# Fitting an antibody to a basic patch on a DUF559 domain

Lysine and arginine make awkward handholds. Their charged tips are comfortable in water, while their long, flexible stems offer only narrow strips for packing. Our target, a DUF559 domain-containing protein from unclassified Planctomycetota, presents a patch of loops and helices rich in these residues, and a binder has to repay the cost of pulling them out of solvent.

The target sequence: MIKLLEQYLGSINESIYNKKRPRAEGTELITSVIQTFAKENQFGFEREVFLGLTRKTNDYKGLIDIIIIKPDGTRYAIEIDSSNKKWSLEKLIHAHNIGYVPVWIRWHTKIKIEIPKHINLINLIKGK

The starting antibody Fv: VH: EVQLLESGGDLIQPGGSLRLSCAASGVTLSDYDMSWVRQAPGKGLEWVSIIDDDGDTYYADSVKGRFTISRDNSKNTLYLQMHSLRAEDTAVYYCARESDYFGMDVWGKGTTVTVSS VL: DIVMTQSPSFLSASVGDRVTITCRASQGNLYYVAWYQQKPGKAPKLLIQAVSTLQSGVPSRFSGSGSGTEFTLTISSLQPEDFATYYCQQNLYEPLTFGQGTKVEIK

Co-folded model of the target and the binder:
Amino acid sequence: MIKLLEQYLGSINESIYNKKRPRAEGTELITSVIQTFAKENQFGFEREVFLGLTRKTNDYKGLIDIIIIKPDGTRYAIEIDSSNKKWSLEKLIHAHNIGYVPVWIRWHTKIKIEIPKHINLINLIKGK
Amino acid sequence: EVQLLESGGDLIQPGGSLRLSCAASGVTLSDYDMSWVRQAPGKGLEWVSIIDDDGDTYYADSVKGRFTISRDNSKNTLYLQMHSLRAEDTAVYYCARESDYFGMDVWGKGTTVTVSS
Amino acid sequence: DIVMTQSPSFLSASVGDRVTITCRASQGNLYYVAWYQQKPGKAPKLLIQAVSTLQSGVPSRFSGSGSGTEFTLTISSLQPEDFATYYCQQNLYEPLTFGQGTKVEIK
């Protein structure tokens, strides 16, 4: 799943760095490619899914950006970030602990941190 | 050079209000998570509040409902609005930048809040 | 809340000594632990982030290590300018929490 998704995302790598495009539109472009990927491979696709983690400081529900479900029942939790978001990592760690395969799609700013080994990275950062 | 400078600390009575400011130079505050951290006299460091780069705000339980963090992007300034101040809020208040490396890599000089009758 | 407990709380040492400060967390999976140095009347200064990544401009005698629930800051050969208070911090899960501090003083 992850290698094929990387191939789909490779086709838009230059498009997400268009200087006339707001960063929010870059994230939506990535999301639309994942939706197409899921549709073409007959995977389940859900957006903004609560997996039971509430943020302690404000009681807000932690929503995973995208869930992919393969026909064999394997579930992927995907977060898309343009920077190193602590909350996204916390959500992905939680997802892993409850049986999801965590995936972090990073773009825009450099990754200057050690990523937890069980988190699958898709790196779209230009000049990586 | 990135610099943070806090102001607005004062001597105030319990139940009073203060607004702290943190002026930034050499950095665009909205690109980073920004925190307030306080230190009571002779005590350790205590995280107070954070505003993330999307503008969402979070608070320690000890200040929730009484303190409000905010950011004015046009002035490149972080604020901490404090209400219903208590003796235990007496501290030096620092603003700090959260790095993409998950560390507080830039700190201001601090501003002192004293809550005493 | 994740409690960070430092040991020792106070340490007396001589110039040239190897110093080790331990920080123990109340739960694991902390991946992002930072260490700060603070001198009297000054703001904290970041030394180490993400357990072991040395901040630019910090002398190589400082190092960080650890995993799970136990993390260490090591000063390989203590210098006169290293007498200060040191704090560990977990910097992932909210609320962000600091250890209580370790004061390093001249023997």
């Amino acid at each position: 799943m992850i290698k094929l998704l990387e191939q789909y995302l490779g086709s838009i790598n230059e498009s997400i760095y268009n200087k006339k495009r707001p960063r929010a539109e870059g994230t939506e472009l990535i999301t639309s490619v994942i939706q197409t990927f899921a549709k073409e491979n007959q995977f389940g696709f859900e957006r903004e899914v609560f997996l039971g983690l509430t943020r302690k400081t404000n009681d807000y529900k932690g929503l995973i950006d995208i869930i992919i479900i393969k026909p064999d029942g394997t579930r992927y939790a995907i977060e898309i970030d343009s920077s190193n978001k602590k909350w996204s990592l916390e959500k992905l760690i939680h997802a892993h602990n409850i049986g999801y395969v965590p995936v972090w799609i990073r773009w825009h700013t450099k990754i200057k941190i050690e990523i937890p080994k069980h988190i699958n990275l898709i790196n779209l950062i230009k000049g990586k | 050079e990135v610099q943070l400078l806090e102001s607005g600390g004062d001597l105030i009575q319990p139940g009073g209000s203060l607004r702290l400011s943190c002026a930034a130079s050499g950095v665009t505050l909205s690109d980073y998570d920004m925190s307030w951290v306080r230190q009571a006299p002779g005590k350790g460091l205590e995280w107070v509040s954070i505003i993330d780069d999307d503008g969402d705000t979070y608070y320690a339980d000890s200040v929730k409902g009484r303190f409000t963090i905010s950011r004015d992007n046009s002035k490149n300034t972080l604020y901490l609005q404090m209400h219903s101040l208590r003796a235990e809020d007496t501290a030096v208040y620092y603003c700090a930048r959260e790095s993409d490396y998950f560390g507080m890599d830039v700190w201001g000089k601090g501003t002192t809040v004293t809550v005493s009758s | 809340d994740i409690v960070m407990t430092q040991s020792p709380s106070f340490l007396s040492a001589s110039v040239g000594d190897r110093v080790t400060i331990t920080c123990r967390a109340s739960q694991g999976n902390l991946y992002y632990v930072a260490w700060y140095q603070q001198k009297p009347g000054k703001a904290p200064k970041l030394l180490i982030q993400a357990v072991s990544t040395l901040q630019s401009g910090v002398p190589s005698r400082f190092s960080g290590s650890g995993s799970g629930t136990e993390f260490t800051l090591t000063i390989s050969s203590l210098q006169p300018e290293d007498f200060a208070t040191y704090y560990c911090q977990q910097n992932l899960y909210e609320p962000l929490t600091f250890g209580q501090g370790t004061k390093v003083e001249i023997k």

HC and LC mark the antibody's heavy and light chains, and numbering runs sequentially along each chain. Every structure and change in binding here is computed, not measured. Each trial modifies the best design so far and is compared with it.

## The heavy-chain loops

Trial 1 combines HC Y58->Q and LC N29->D, and the variant is predicted to gain affinity. In CDR-H2, the tyrosine packs against and hydrogen bonds to target R55. Glutamine keeps the packing, adds packing on target T57, and hydrogen bonds to target T57 and N58 instead. A flexible amide may suit this polar loop. LC position 29, in CDR-L1, has no stable contact in either form, although this trial cannot separate the substitutions. Both carry forward.

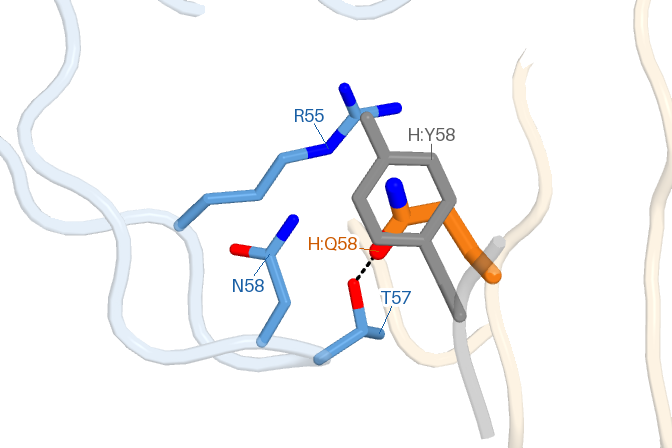
HC Y58->Q beside target R55, T57 and N58, with the old side chain gray, the new one orange and target residues blue. The close-ups each come from a single predicted structure, whose polar contacts are dashed; the text counts only contacts that most of the models share.

When it comes to trial 2, HC Y101->Q, predicted binding gets better. The CDR-H3 tyrosine rests on target K112, whereas glutamine lies against both K112 and I113. New hydrogen bonds also link HC K64 to the backbone of target K56, and the HC D100 backbone to target N84. The slimmer side chain may let the loop settle closer, and it stays in the design.

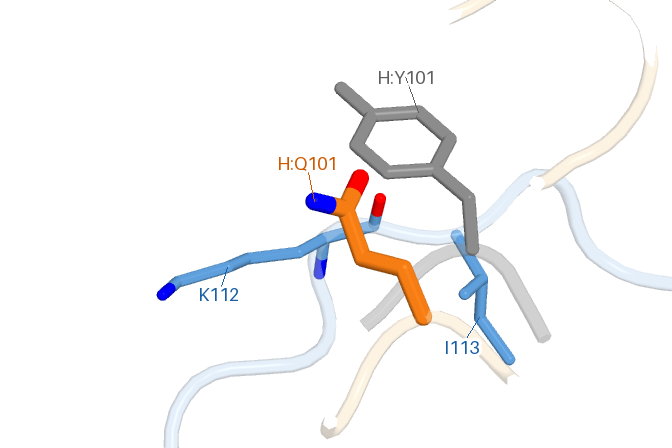
HC Y101->Q with target K112 and I113.

In trial 3, with HC D53->E and LC L92->Y, predicted binding strength is far lower. The CDR-H2 aspartate had a salt bridge to target K85 and a hydrogen bond to target S83, while the CDR-L3 leucine packed against target K86. Both replacements are larger and could crowd these sites, but the variant has no reliable docked structure, and neither can be singled out.

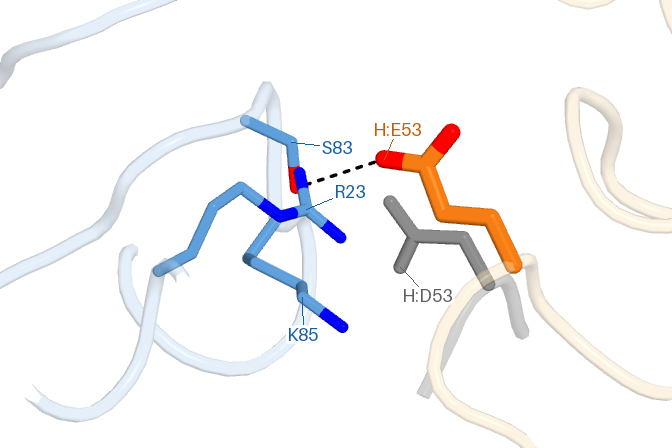
HC D53->E with target R23, S83 and K85.

After HC T57->D in trial 4, the modelled interface is plausibly as stable as before. This CDR-H2 residue hydrogen bonds to target N58 through its backbone, which aspartate does equally well. The extra charge finds no partner, and threonine is retained.

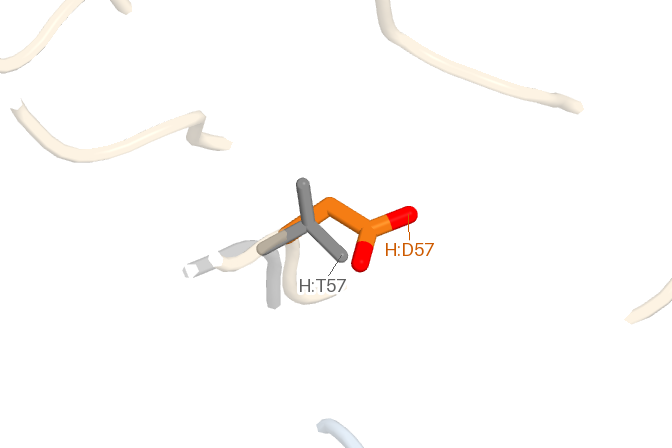
HC T57->D, with no target residue near enough to draw.

## The light-chain loops

Trial 5 makes LC Y31->R, and this variant is expected to lose a great deal of affinity. The CDR-L1 tyrosine lies against target P116 and K117. Arginine gives up the aromatic face and brings positive charge toward a lysine. Either could hurt, but the model cannot place the variant with confidence.

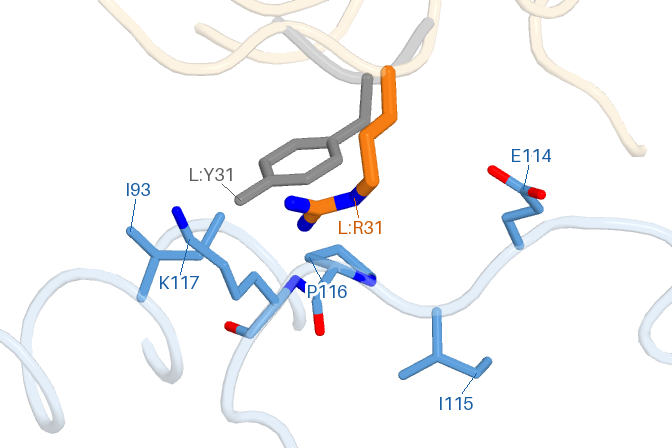
LC Y31->R laid onto the earlier design's pose, with target I93, E114, I115, P116 and K117.

With HC I50->W and LC Y31->E in trial 6, computed binding gets much worse, and no dependable complex emerges. The CDR-H2 isoleucine only grazed target K86, and tryptophan needs much more room. Glutamate removes the ring that sat on target P116 and K117. Poor results with both charges at LC position 31 suggest that the ring matters, though the tryptophan could also explain this one.

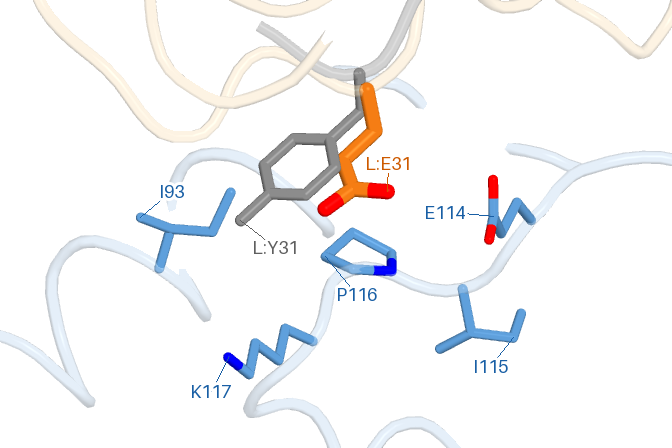
LC Y31->E with target I93, E114, I115, P116 and K117.

For trial 7, LC Y32->S with LC Y93->F, predicted binding strength falls far below that of the best design so far. LC Y32 covered target L89, I113 and P116 and hydrogen bonded to the backbone of target E114. LC Y93, in CDR-L3, packed on target E90. Serine offers little nonpolar surface and phenylalanine lacks the hydroxyl, but with the binding pose uncertain, their shares of the loss are unknown.

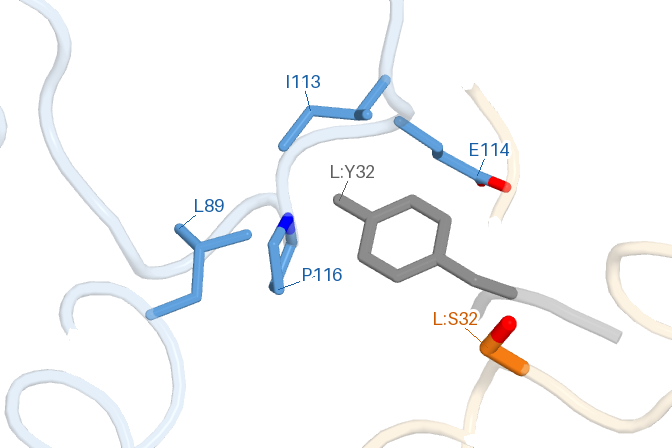
LC Y32->S with target L89, I113, E114 and P116.

Trial 8 introduces LC L92->E alone, and the interface is predicted to be much less stable. Leucine packed against target K86, so an acid might look like a natural partner, yet the variant yields no trustworthy pose. Perhaps this position meets the lysine's hydrocarbon stem, where a compact nonpolar side chain fits and a charge is costly to bury.

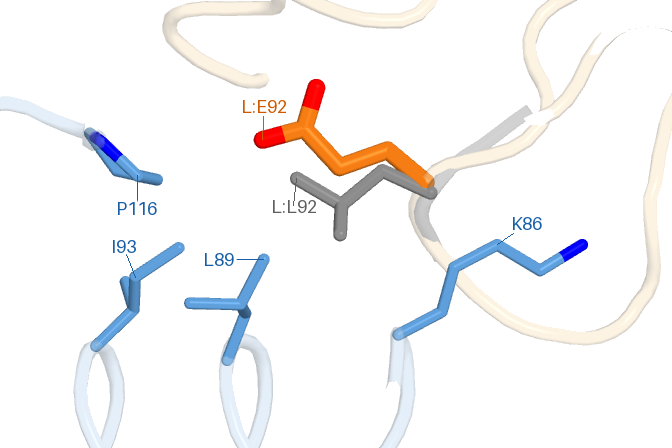
LC L92->E laid onto the earlier design's pose, with target K86, L89, I93 and P116.

Trial 9 pairs LC Y32->L with LC L96->P, and the variant is predicted to gain substantial affinity. Leucine trades the tyrosine's broad packing and hydrogen bond for glancing contact with target K86 and I113. In CDR-L3, proline gives up the old leucine's faint contact with target K86.

The neighbors rearrange. LC Y31 now packs on target E114 and takes over the hydrogen bond to its backbone, while the LC N91 backbone gains a hydrogen bond to target K86. Meanwhile HC E98 loses its salt bridge to target K86, HC D100 its bond to target N84, and HC Q101 its packing on target I113. These contacts do not readily explain so large a gain. Leucine may make room for reseating and proline may stiffen its loop, but neither is tested alone. Both carry forward.

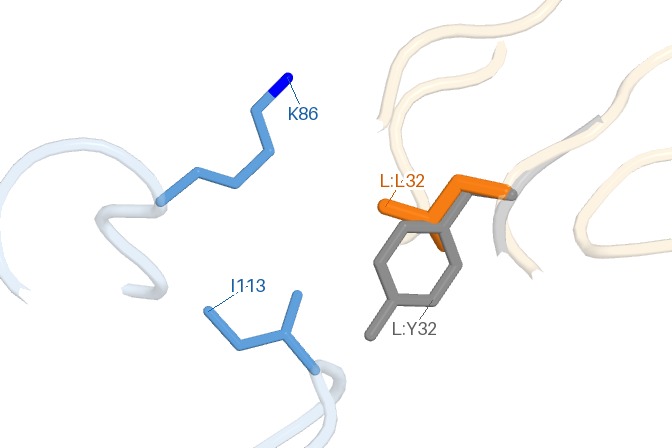
LC Y32->L with target K86 and I113, the old binder laid onto the new pose.

## CDR-H2 and its surroundings

As for trial 10, the reversion HC Q58->Y, predicted binding gets worse. Tyrosine packs on target R55, T57 and N58 but lacks glutamine's hydrogen bond to T57. LC E94 picks up contacts with that threonine and moves away from the like charge of target E90, while LC P95 loses its packing on the threonine. Despite these mixed changes, the result supports glutamine in its own right, probably for its hydrogen bonding.

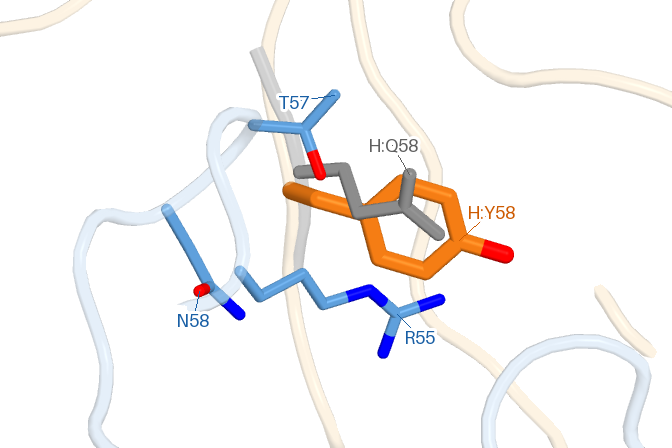
HC Q58->Y with target R55, T57 and N58.

In trial 11, HC D53->E by itself, computed binding strength is far lower. Aspartate now forms salt bridges with target R23 and K85 and hydrogen bonds to target S83. Glutamate keeps R23 and S83 but loses K85, and a new hydrogen bond from LC E94 to target T57 does not compensate. The charge is identical, so the extra methylene apparently misplaces the carboxylate.

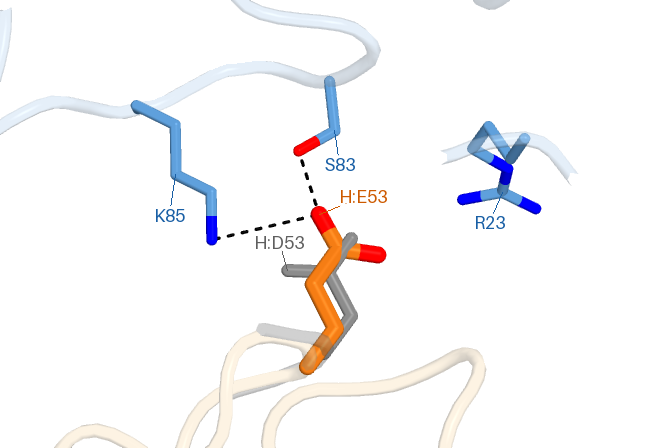
HC D53->E with target R23, S83 and K85.

After HC T57->S and LC L32->M in trial 12, the predicted interface is much less stable, with no convincing docked arrangement. Serine could in principle keep the backbone bond to target N58, as aspartate did. That casts suspicion on methionine, longer and floppier than the leucine brushing target K86 and I113, but does not isolate it.

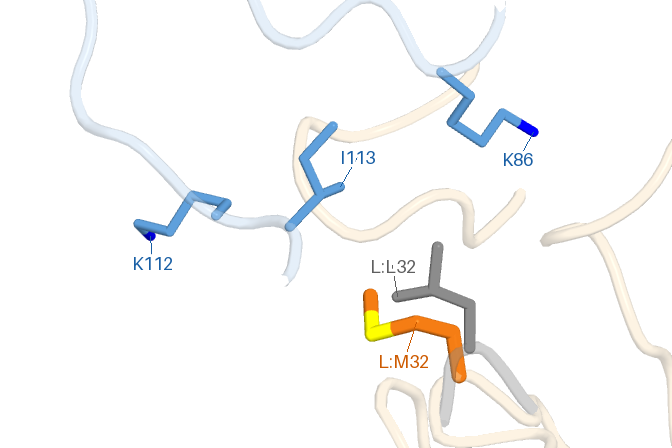
LC L32->M laid onto the earlier design's pose, with target K86, K112 and I113.

## Around target K86 and I113

Trial 13 makes HC D53->Q and HC F102->Y, and the variant is expected to lose much of its affinity. Glutamine cannot form the aspartate's salt bridges to target R23 and K85. Tyrosine adds a hydroxyl to the CDR-H3 ring that packs on target N84, K86 and I113. The pose is unresolved, and either substitution could be responsible.

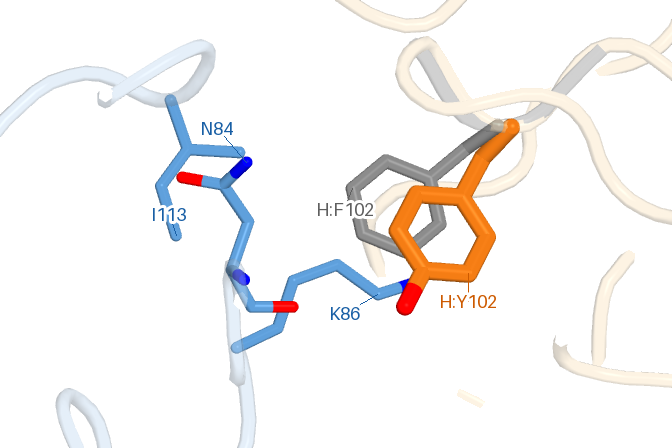
HC F102->Y laid onto the earlier design's pose, with target N84, K86 and I113.

With LC L32->Q in trial 14, predicted binding gets much worse and the placement becomes unreliable. Leucine's light contact with target K86 and I113 hardly explains this. Its branched, nonpolar shape may support the surrounding loops, which would also be consistent with the serine and methionine variants.

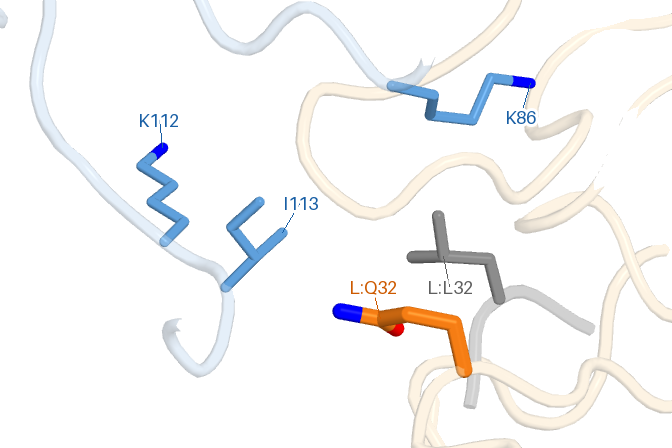
LC L32->Q with target K86, K112 and I113.

For trial 15, HC D100->S with LC N91->H, modelled binding strength is far lower, without a credible pose. The CDR-H3 aspartate packed against target K112, and the CDR-L3 asparagine held target K86 through side-chain and backbone hydrogen bonds. Serine removes a charge beside one lysine and histidine may crowd the other, but their effects cannot be separated.

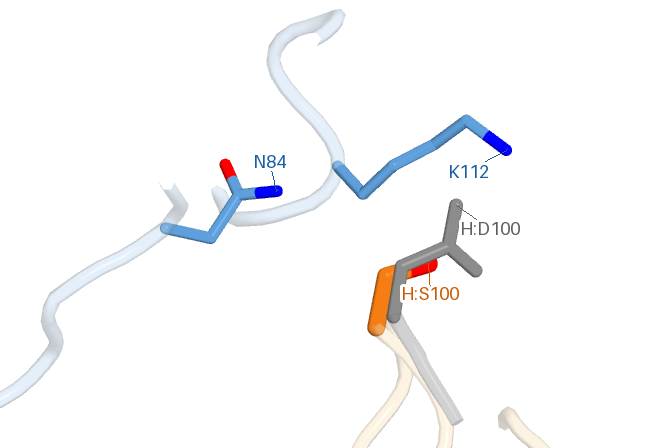
HC D100->S laid onto the earlier design's pose, with target N84 and K112.

## The assembled interface

The best design overall comes from trial 9 and carries HC Y58->Q and Y101->Q with LC N29->D, Y32->L and L96->P. It is predicted to bind far better than the start, with a confidently modelled interface.

Its sequence: VH: EVQLLESGGDLIQPGGSLRLSCAASGVTLSDYDMSWVRQAPGKGLEWVSIIDDDGDTQYADSVKGRFTISRDNSKNTLYLQMHSLRAEDTAVYYCARESDQFGMDVWGKGTTVTVSS VL: DIVMTQSPSFLSASVGDRVTITCRASQGDLYLVAWYQQKPGKAPKLLIQAVSTLQSGVPSRFSGSGSGTEFTLTISSLQPEDFATYYCQQNLYEPPTFGQGTKVEIK

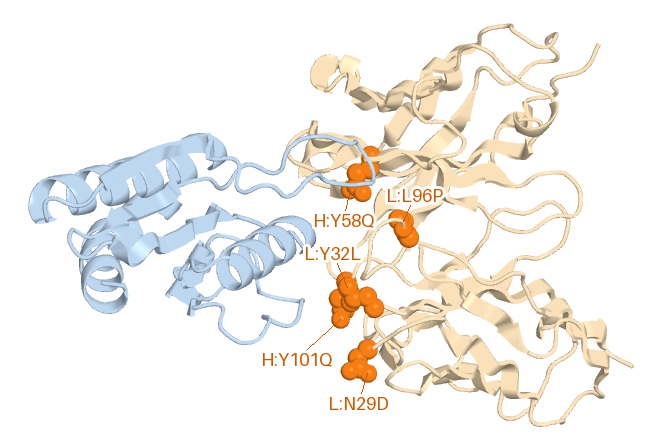
The final complex, with the target pale blue, the binder pale orange and side chains that differ from the start as orange spheres.

The predictions favor acids at the target's charged tips. HC D31, D52, D53 and D54 surround target R23 and K85, with the short aspartate clearly preferred over glutamate at HC position 53. LC E94 and D1 pair with target R55 and K56, and HC K64 with target D59.

Elsewhere they favor glutamine over tyrosine at HC position 58, against target R55 and T57, and at HC position 101, against target K112. Around target K86, I113 and E114, they favor keeping the rings of HC F102 and LC Y31, the amide of LC N91, and LC L32 together with P96.

The changes to avoid are lengthening HC D53, putting arginine at LC position 31, making LC position 32 glutamine, and placing glutamate at LC position 92. Even on this basic surface, an acid appears to help only where its reach and surroundings fit.